# Fitting a nanobody to the aromatic and charged surface of an MmcQ-like protein

This site on a bacterial MmcQ-like protein mixes aromatic and aliphatic side chains with acidic and basic ones. A binder has to cover the nonpolar surface while leaving the nearby charges either a partner or access to water. Here the binder is a 123-residue nanobody. All structures and binding changes below come from computer prediction, and none was measured in the lab.

Target sequence: MNLNKAKTFCRSLPGAIESVKWGEVLVFTVGEKMFACTDADGESNRISFKVEDERFLELSDRPGFVPAPYLARAKWVMIEDVKTVAEDEAKALLRRSYELVFAKLSKKMQREIGEQV

Starting nanobody: QVQLVESGGGLVQPGGSLRLSCAASGFTFSDDAMTWVRQAPGKGPEWIATIGKRGKTFYDDSTKGRFTISRDNAKNTLYLQMTSLKPEDTALYYCAKIGFLLGLEEEGGYDYRGPGTQVTVSS

In silico complex, binder last:
């Protein structure tokens, strides 16, 4: 996987909004809730996203994965270099993060986002 | 262990100036974007300014033109020069690495900040 493809995939998800926050952080949201983030300047190949509670320890211990700095308590992991992860696996992880976040939105908001697609 | 110690707060009259400092240790200061955040009583945290590792600066609109963020990598120190202070600027001011703002954004994600330095603007 490469970072540009990962960003393009995140942008393609229903209702996803890409924004730069605080000058330096690129954030992807659905319903105003974050599901992925990376560096805005493109100087790294890292990306962080949410995982299931039951998968957090397994994924965090995997080579090339760490608990996401400042986000570990919320069950986020970080891929230190997306080039080390197969494209279809990286997409599956990012889609799953989106789904976890989407499922916690209000039912009204879930319906509104579904109608935009 | 990351340590951030803020100083330079105090009581000042409206229109006054203060210079806040943040002494950093426990990490390679020059490798990180740094930020100032404030919190008034009964309010949520408010982002003020960010300075990148290459020195590029970004400001929230509420303080733009009055506050200047800077860094001295040789001294491992972050600064906030505040001018034209208003009663609305009364808050606890603290510095952080940029990743702290992600922790504030994500519910349950908050991790670490320093103790802060109090700024009180009162006539």
């Amino acid at each position: 996987m490469n970072l540009n493809k990962a960003k393009t995939f995140c942008r393609s998800l229903p209702g996803a909004i890409e924004s730069v926050k605080w000058g330096e952080v690129l954030v992807f949201t659905v319903g105003e809730k974050m599901f992925a983030c990376t560096d805005a300047d493109g100087e790294s190949n890292r990306i962080s996203f949410k995982v299931e509670d039951e998968r957090f320890l397994e994924l965090s211990d995997r080579p090339g994965f760490v608990p996401a700095p400042y986000l570990a308590r919320a069950k986020w992991v970080m891929i230190e270099d997306v080039k080390t992860v197969a494209e279809d696996e990286a997409k599956a992880l990012l889609r799953r993060s989106y789904e976890l976040v989407f499922a916690k939105l209000s039912k009204k908001m879930q319906r509104e986002i579904g109608e935009q697609v | 262990q990351v340590q951030l110690v803020e100083s330079g707060g105090g009581l000042v009259q409206p229109g006054g100036s203060l210079r806040l400092s943040c002494a950093a240790s426990g990490f390679t200061f020059s490798d990180d974007a740094m930020t100032w955040v404030r919190q008034a009583p009964g309010k949520g945290p408010e982002w003020i300014a960010t300075i990148g590792k290459r020195g590029k600066t970004f400001y929230d609109d509420s303080t733009k033109g009055r506050f200047t963020i800077s860094r001295d990598n040789a001294k491992n120190t972050l600064y906030l020069q505040m001018t034209s202070l208003k009663p609305e600027d009364t808050a606890l001011y603290y510095c952080a690495k940029i990743g702290f703002l992600l922790g504030l954004e994500e519910e349950g994600g908050y991790d670490y900040r320093g103790p802060g330095t109090q700024v009180t603007v009162s006539s």

Each mutant is built on the current lead, the best design so far, and compared with it. Numbering runs sequentially along each chain and follows no antibody scheme. Target residues are labelled as such, and all others belong to the nanobody.

## CDR3 beside target Y70

F100T shrinks a CDR3 phenylalanine that rests against target Y70. The predicted verdict on binding is an improvement, and this mutant becomes the current lead. Threonine only grazes target Y70, while Y112 now lies against that ring. The smaller side chain may let its neighbors settle more comfortably.

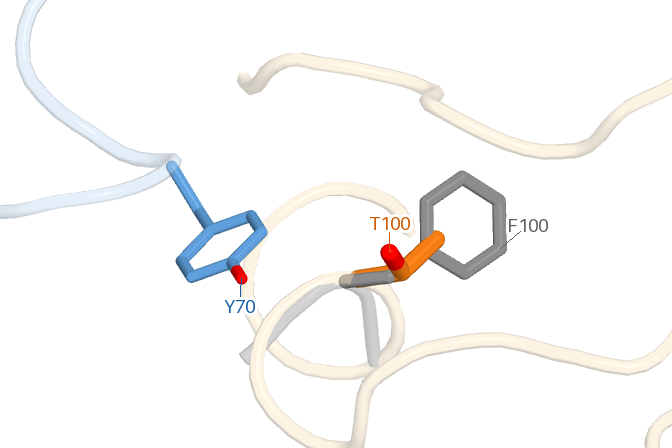
F100T beside target Y70, with the old side chain in gray, the new one in orange and the target in blue. Only one of the repeated predictions is pictured each time, with dashes for its possible hydrogen bonds; the description keeps to bonds found in a majority of the models.

G109A adds a methyl group to a CDR3 glycine whose backbone hydrogen-bonds to target R73. Think of it as a large downgrade to predicted binding. Alanine only brushes target Y70 and R73, and G108 also loses its bond to target R73. K97 gains contact with target Y70 as Y110 loses its packing there. The loop may need a backbone shape that glycine adopts more easily.

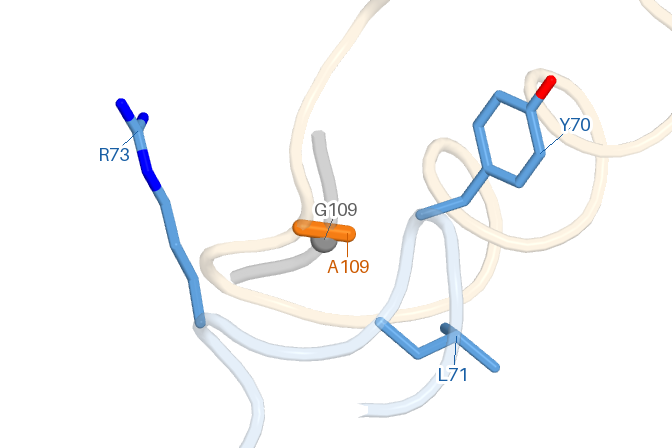
G109A with target Y70, L71 and R73.

G103W puts a bulky ring on a CDR3 glycine that lightly contacts target Y70 and L71. Binding is expected to fall far below that of the current lead. No reliable bound arrangement emerges, so a lack of room for tryptophan is only an inference.

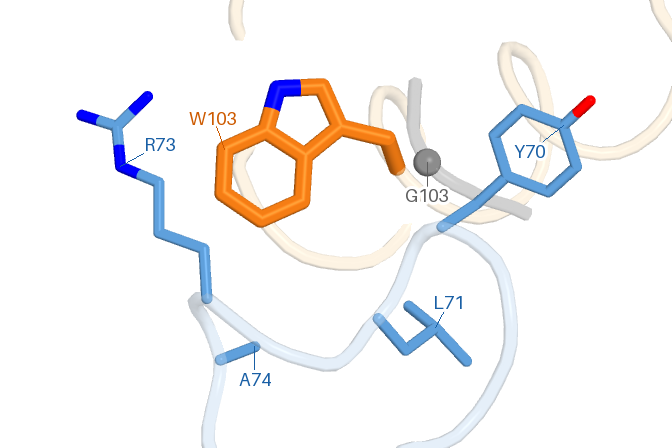
G103W with target Y70, L71, R73 and A74.

T100H replaces the threonine that grazes target Y70. With it applied, predicted binding is reduced. Histidine lies against target Y70, K97 hydrogen-bonds to the same tyrosine, and I98 meets target W22. However, Y112 leaves target Y70, and G108 and G109 lose their backbone bonds to target R73. In this setting, a ring at position 100 may compete with Y112.

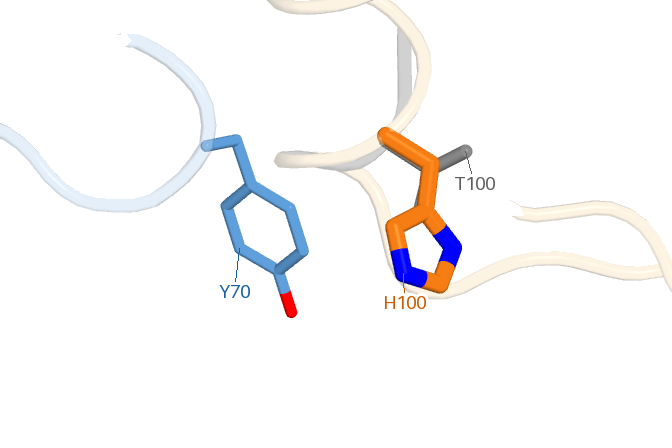
T100H beside target Y70.

## The charges at target K21 and E43

E105R reverses the charge of a CDR3 glutamate that forms a salt bridge with target K21 and lies against target W22 and M34. The short version: binding is predicted to be worse. Arginine keeps the contact with target W22 but brings a positive charge close to target K21, amid other shifts in the loop. Repulsion in place of attraction probably contributes.

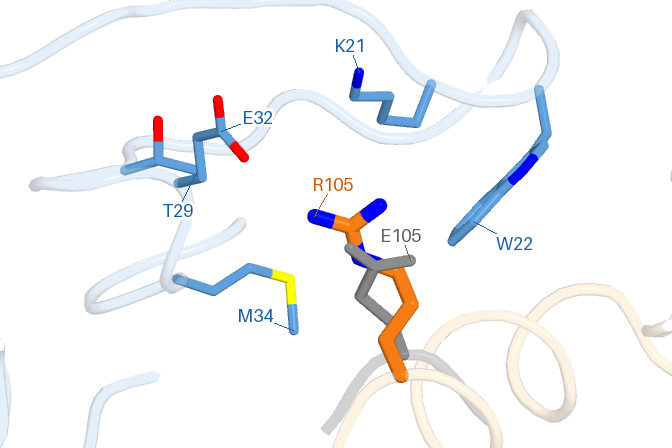
E105R with target K21, W22, T29, E32 and M34.

R54Y removes a CDR2 arginine that forms a salt bridge with target E43. With this mutation, the nanobody is predicted to track the current lead closely, and R54 is kept. Tyrosine hydrogen-bonds to target E43 and rests against it, which may make up for the lost charge pair.

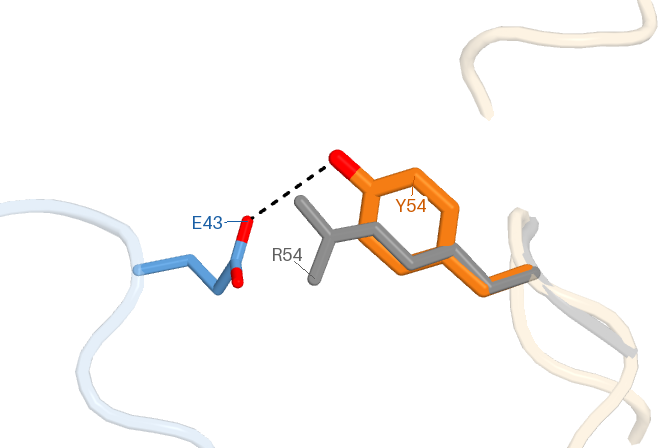
R54Y beside target E43.

E105D keeps the charge that pairs with target K21 but shortens the side chain lying along target W22 and M34. The computed verdict is much weaker binding. The salt bridge survives, but both nonpolar contacts go, as do several loop contacts with target R73. Glutamate's extra methylene seems to let it pair and pack at once, so matching charge alone is not enough.

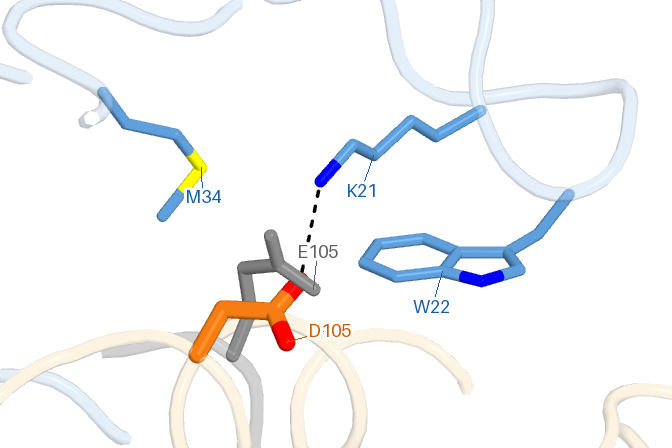
E105D with target K21, W22 and M34.

## Around target W22 and the neighboring nonpolar patch

L101V shortens a CDR3 leucine that leans on target W22. Consider it a major downgrade to predicted binding. The mutant cannot be placed on the target with confidence. Valine branches closer to the backbone and may fail to reproduce leucine's fit.

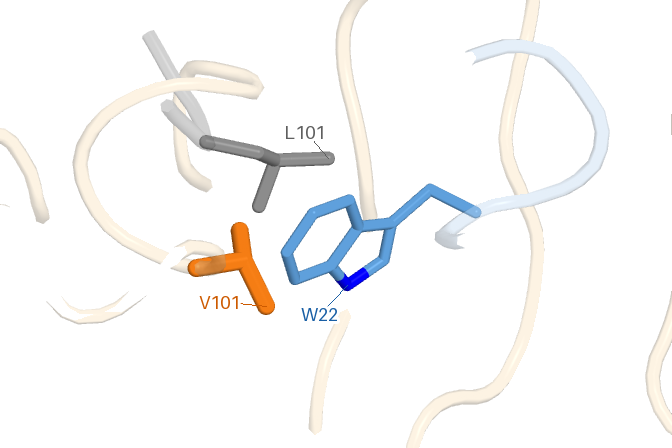
L101V beside target W22.

L101E swaps the same leucine on target W22 for an acid. Binding is expected to drop steeply relative to the current lead. Again there is no dependable model of the complex. A charged group is plausibly a poor substitute for a hydrocarbon against the indole ring.

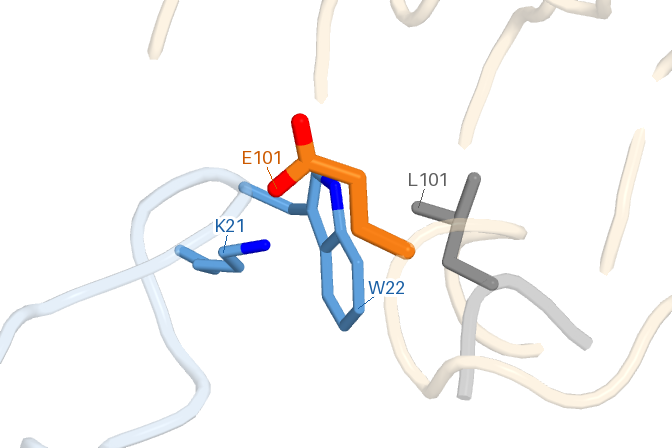
L101E, laid onto the earlier design's pose, with target K21 and W22.

G52K adds a long, positive side chain to a CDR2 glycine that only just reaches target E24. With it in place, modelled binding is greatly reduced. Lysine does form a salt bridge with target E24, but F58 loses its contact with that residue and I98 comes off target V25. The new pair probably costs more in disturbed packing than it returns.

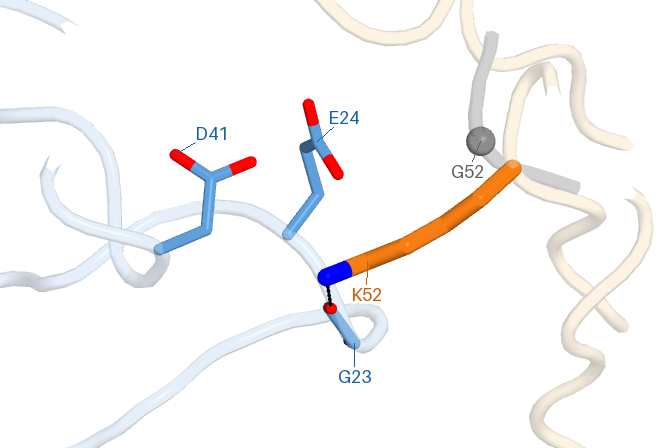
G52K with target G23, E24 and D41.

G103A makes the smallest possible addition to the glycine that skims target Y70 and L71. In short, predicted binding is far worse. Alanine makes the same faint contacts and K97 gains a hydrogen bond to target Y70, but Y110 loses its packing there, and G108 and G109 release target R73. Since alanine and tryptophan both fare badly, position 103 may need glycine's backbone freedom as well as its small size.

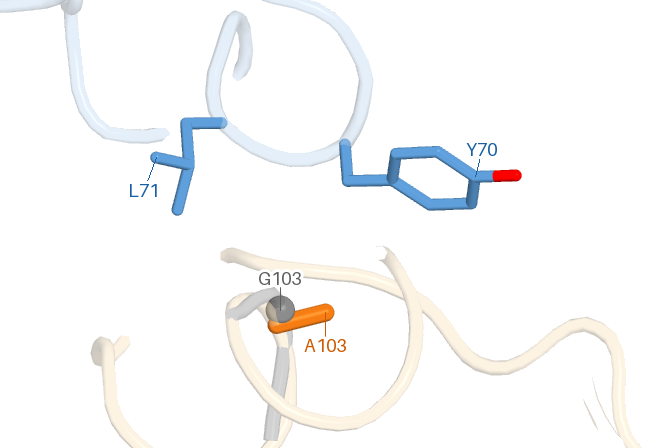
G103A with target Y70 and L71.

L102W enlarges a CDR3 leucine nestled among target W22, V25, M34, C37 and L71. As long as it is included, the nanobody is expected to bind far less well than the current lead. Its position on the target becomes uncertain. Leucine probably fills this nonpolar hollow already, leaving no space for an indole.

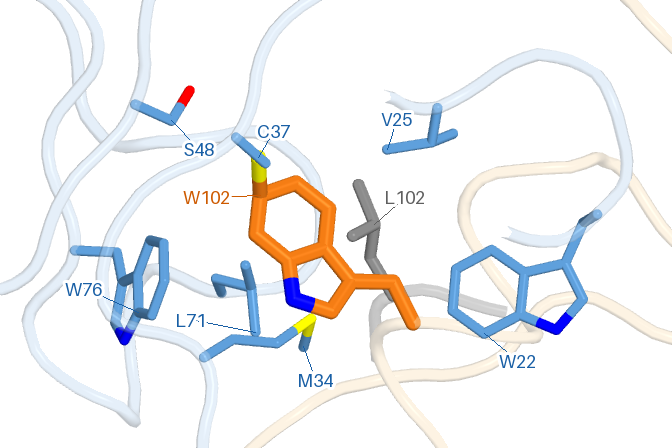
L102W with target W22, V25, M34, C37, S48, L71 and W76.

L101Y puts an aromatic ring where leucine meets target W22. The verdict on predicted binding is a severe loss. No trustworthy bound structure is obtained, so there is no evidence that the two rings stack. Tyrosine may simply be the wrong shape for this space.

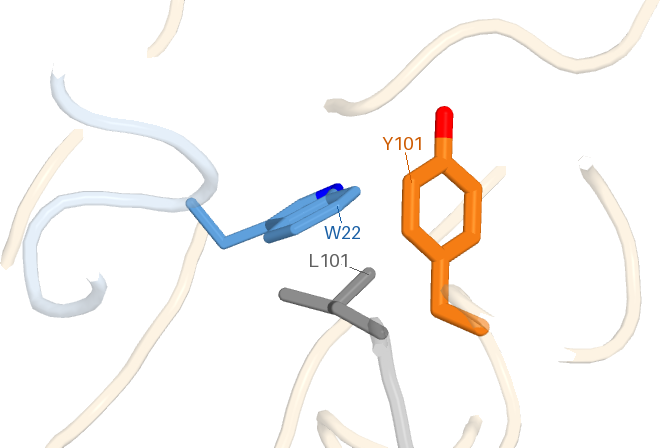
L101Y beside target W22.

## The target loop from Y70 to R73

Y110D replaces a CDR3 tyrosine that lies against target Y70 and R73 and shares a backbone-to-backbone hydrogen bond with target Y70. Think of it as an upgrade to predicted binding, which makes F100T+Y110D the current lead. Aspartate keeps those contacts, and E106 gains a hydrogen bond to target W76. A negative charge probably suits the neighborhood of target R73. G108 and G109 lose their bonds to that arginine here too, so this loss alone is unlikely to explain the earlier setbacks.

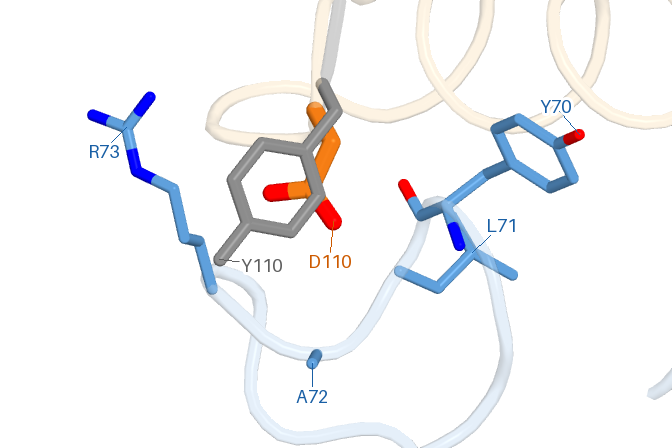
Y110D with target Y70, L71, A72 and R73.

## The target turn from W22 to V25

F58K exchanges a CDR2 phenylalanine covering target G23 and E24 for lysine. Binding is expected to decrease sharply from that of the current lead. Lysine touches target G23 and hydrogen-bonds to its backbone, but forms no salt bridge with target E24. T50 now meets target E24, while I98 leaves target V25. A flat ring seems to cover this turn better than a flexible chain.

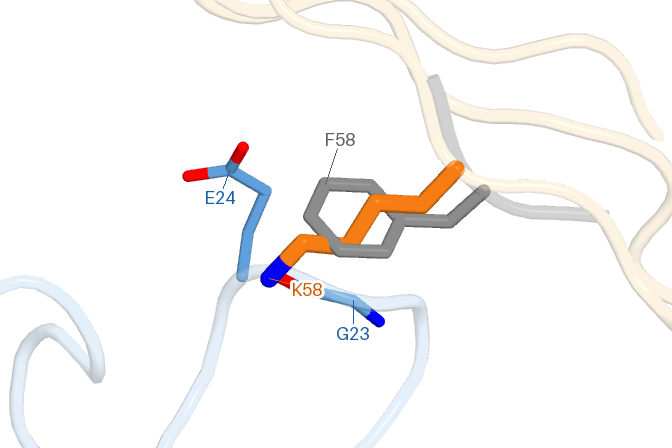
F58K with target G23 and E24.

L101I changes only the branching of the leucine on target W22. With it applied, computed binding is much reduced. Isoleucine still touches target W22, but E105 loses its salt bridge with target K21. Branching next to the backbone may shift the loop, and all four substitutions at this position suggest a need for leucine's particular shape.

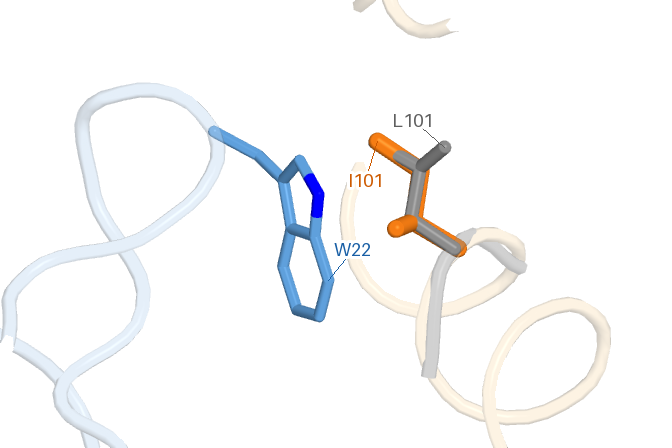
L101I beside target W22.

T50I replaces a CDR2 threonine that hydrogen-bonds to the backbone of target W22. The short version is a prediction of far worse binding. Isoleucine rests on target W22 but cannot make that bond. New contacts appear, including a salt bridge from K53 to target D41, while F58, I98 and L102 lose contact with target E24, V25 and C37, respectively. The hydroxyl may help hold the two surfaces in register.

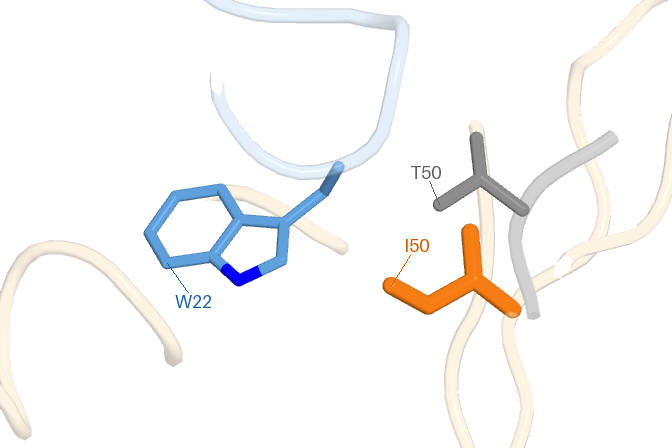
T50I beside target W22.

F58Y+I98L+T100F changes the ring over target G23 and E24, the CDR3 isoleucine against target E24 and V25, and the threonine grazing target Y70. With all three included, the nanobody is predicted to outbind the current lead, and it takes that place. Y58 keeps the ring's contacts and adds a hydrogen bond to target E24. L98 touches the same residues as isoleucine did, F100 lies against target Y70 again, and E106 gains contact with target A74.

The new hydrogen bond is a plausible contributor, but no mutant isolates it. Phenylalanine at position 100 was less favorable than threonine earlier, so it may either help in this new setting or be offset by the other two mutations.

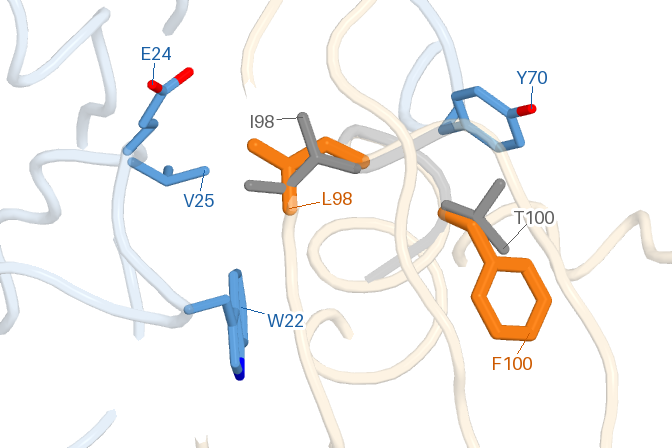
I98L+T100F with target W22, E24, V25 and Y70.

## The whole interface

That mutant is the best design overall, with a confidently modelled interface and predicted binding far better than the start's. Because position 100 has returned to phenylalanine, the net change is F58Y+I98L+Y110D. In this complex, D110 also forms a salt bridge with target R73.

Final nanobody: QVQLVESGGGLVQPGGSLRLSCAASGFTFSDDAMTWVRQAPGKGPEWIATIGKRGKTYYDDSTKGRFTISRDNAKNTLYLQMTSLKPEDTALYYCAKLGFLLGLEEEGGDDYRGPGTQVTVSS

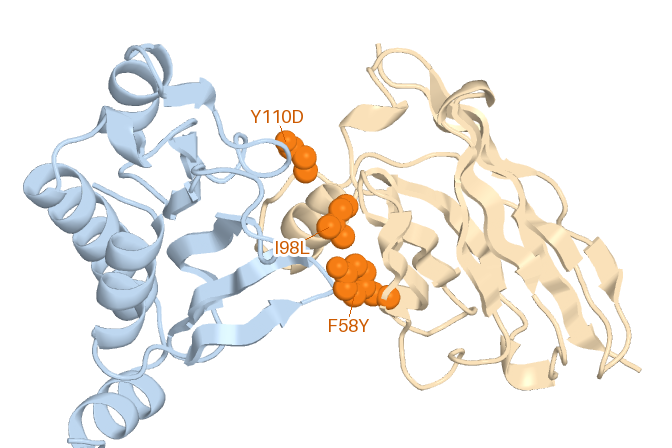
The final complex, with the target in pale blue, the nanobody in pale orange and the side chains that differ from the start as orange spheres.

## What this target wants from a binder

The predictions favor a closely fitted nonpolar center, with L101 and framework W47 against target W22 and L102 in the adjoining hollow. Along the target's turn, they favor threonine at 50 for its bond to the target backbone and an aromatic ring at 58, accompanied in the best design by leucine at 98.

Around that center, they favor acids facing the target's basic residues: a full-length glutamate at 105 for target K21, and aspartate at 110 for target R73. E106 pairs with target K50, though it was never varied. Position 54 accepts arginine or tyrosine, and the choice between threonine and phenylalanine at 100 may depend on the surrounding residues.

The predictions argue against adding side chains at G52, G103 or G109, reshaping L101, enlarging L102, and shortening E105 or reversing its charge. They also disfavor gaining a salt bridge or hydrogen bond at the expense of packing that already fits.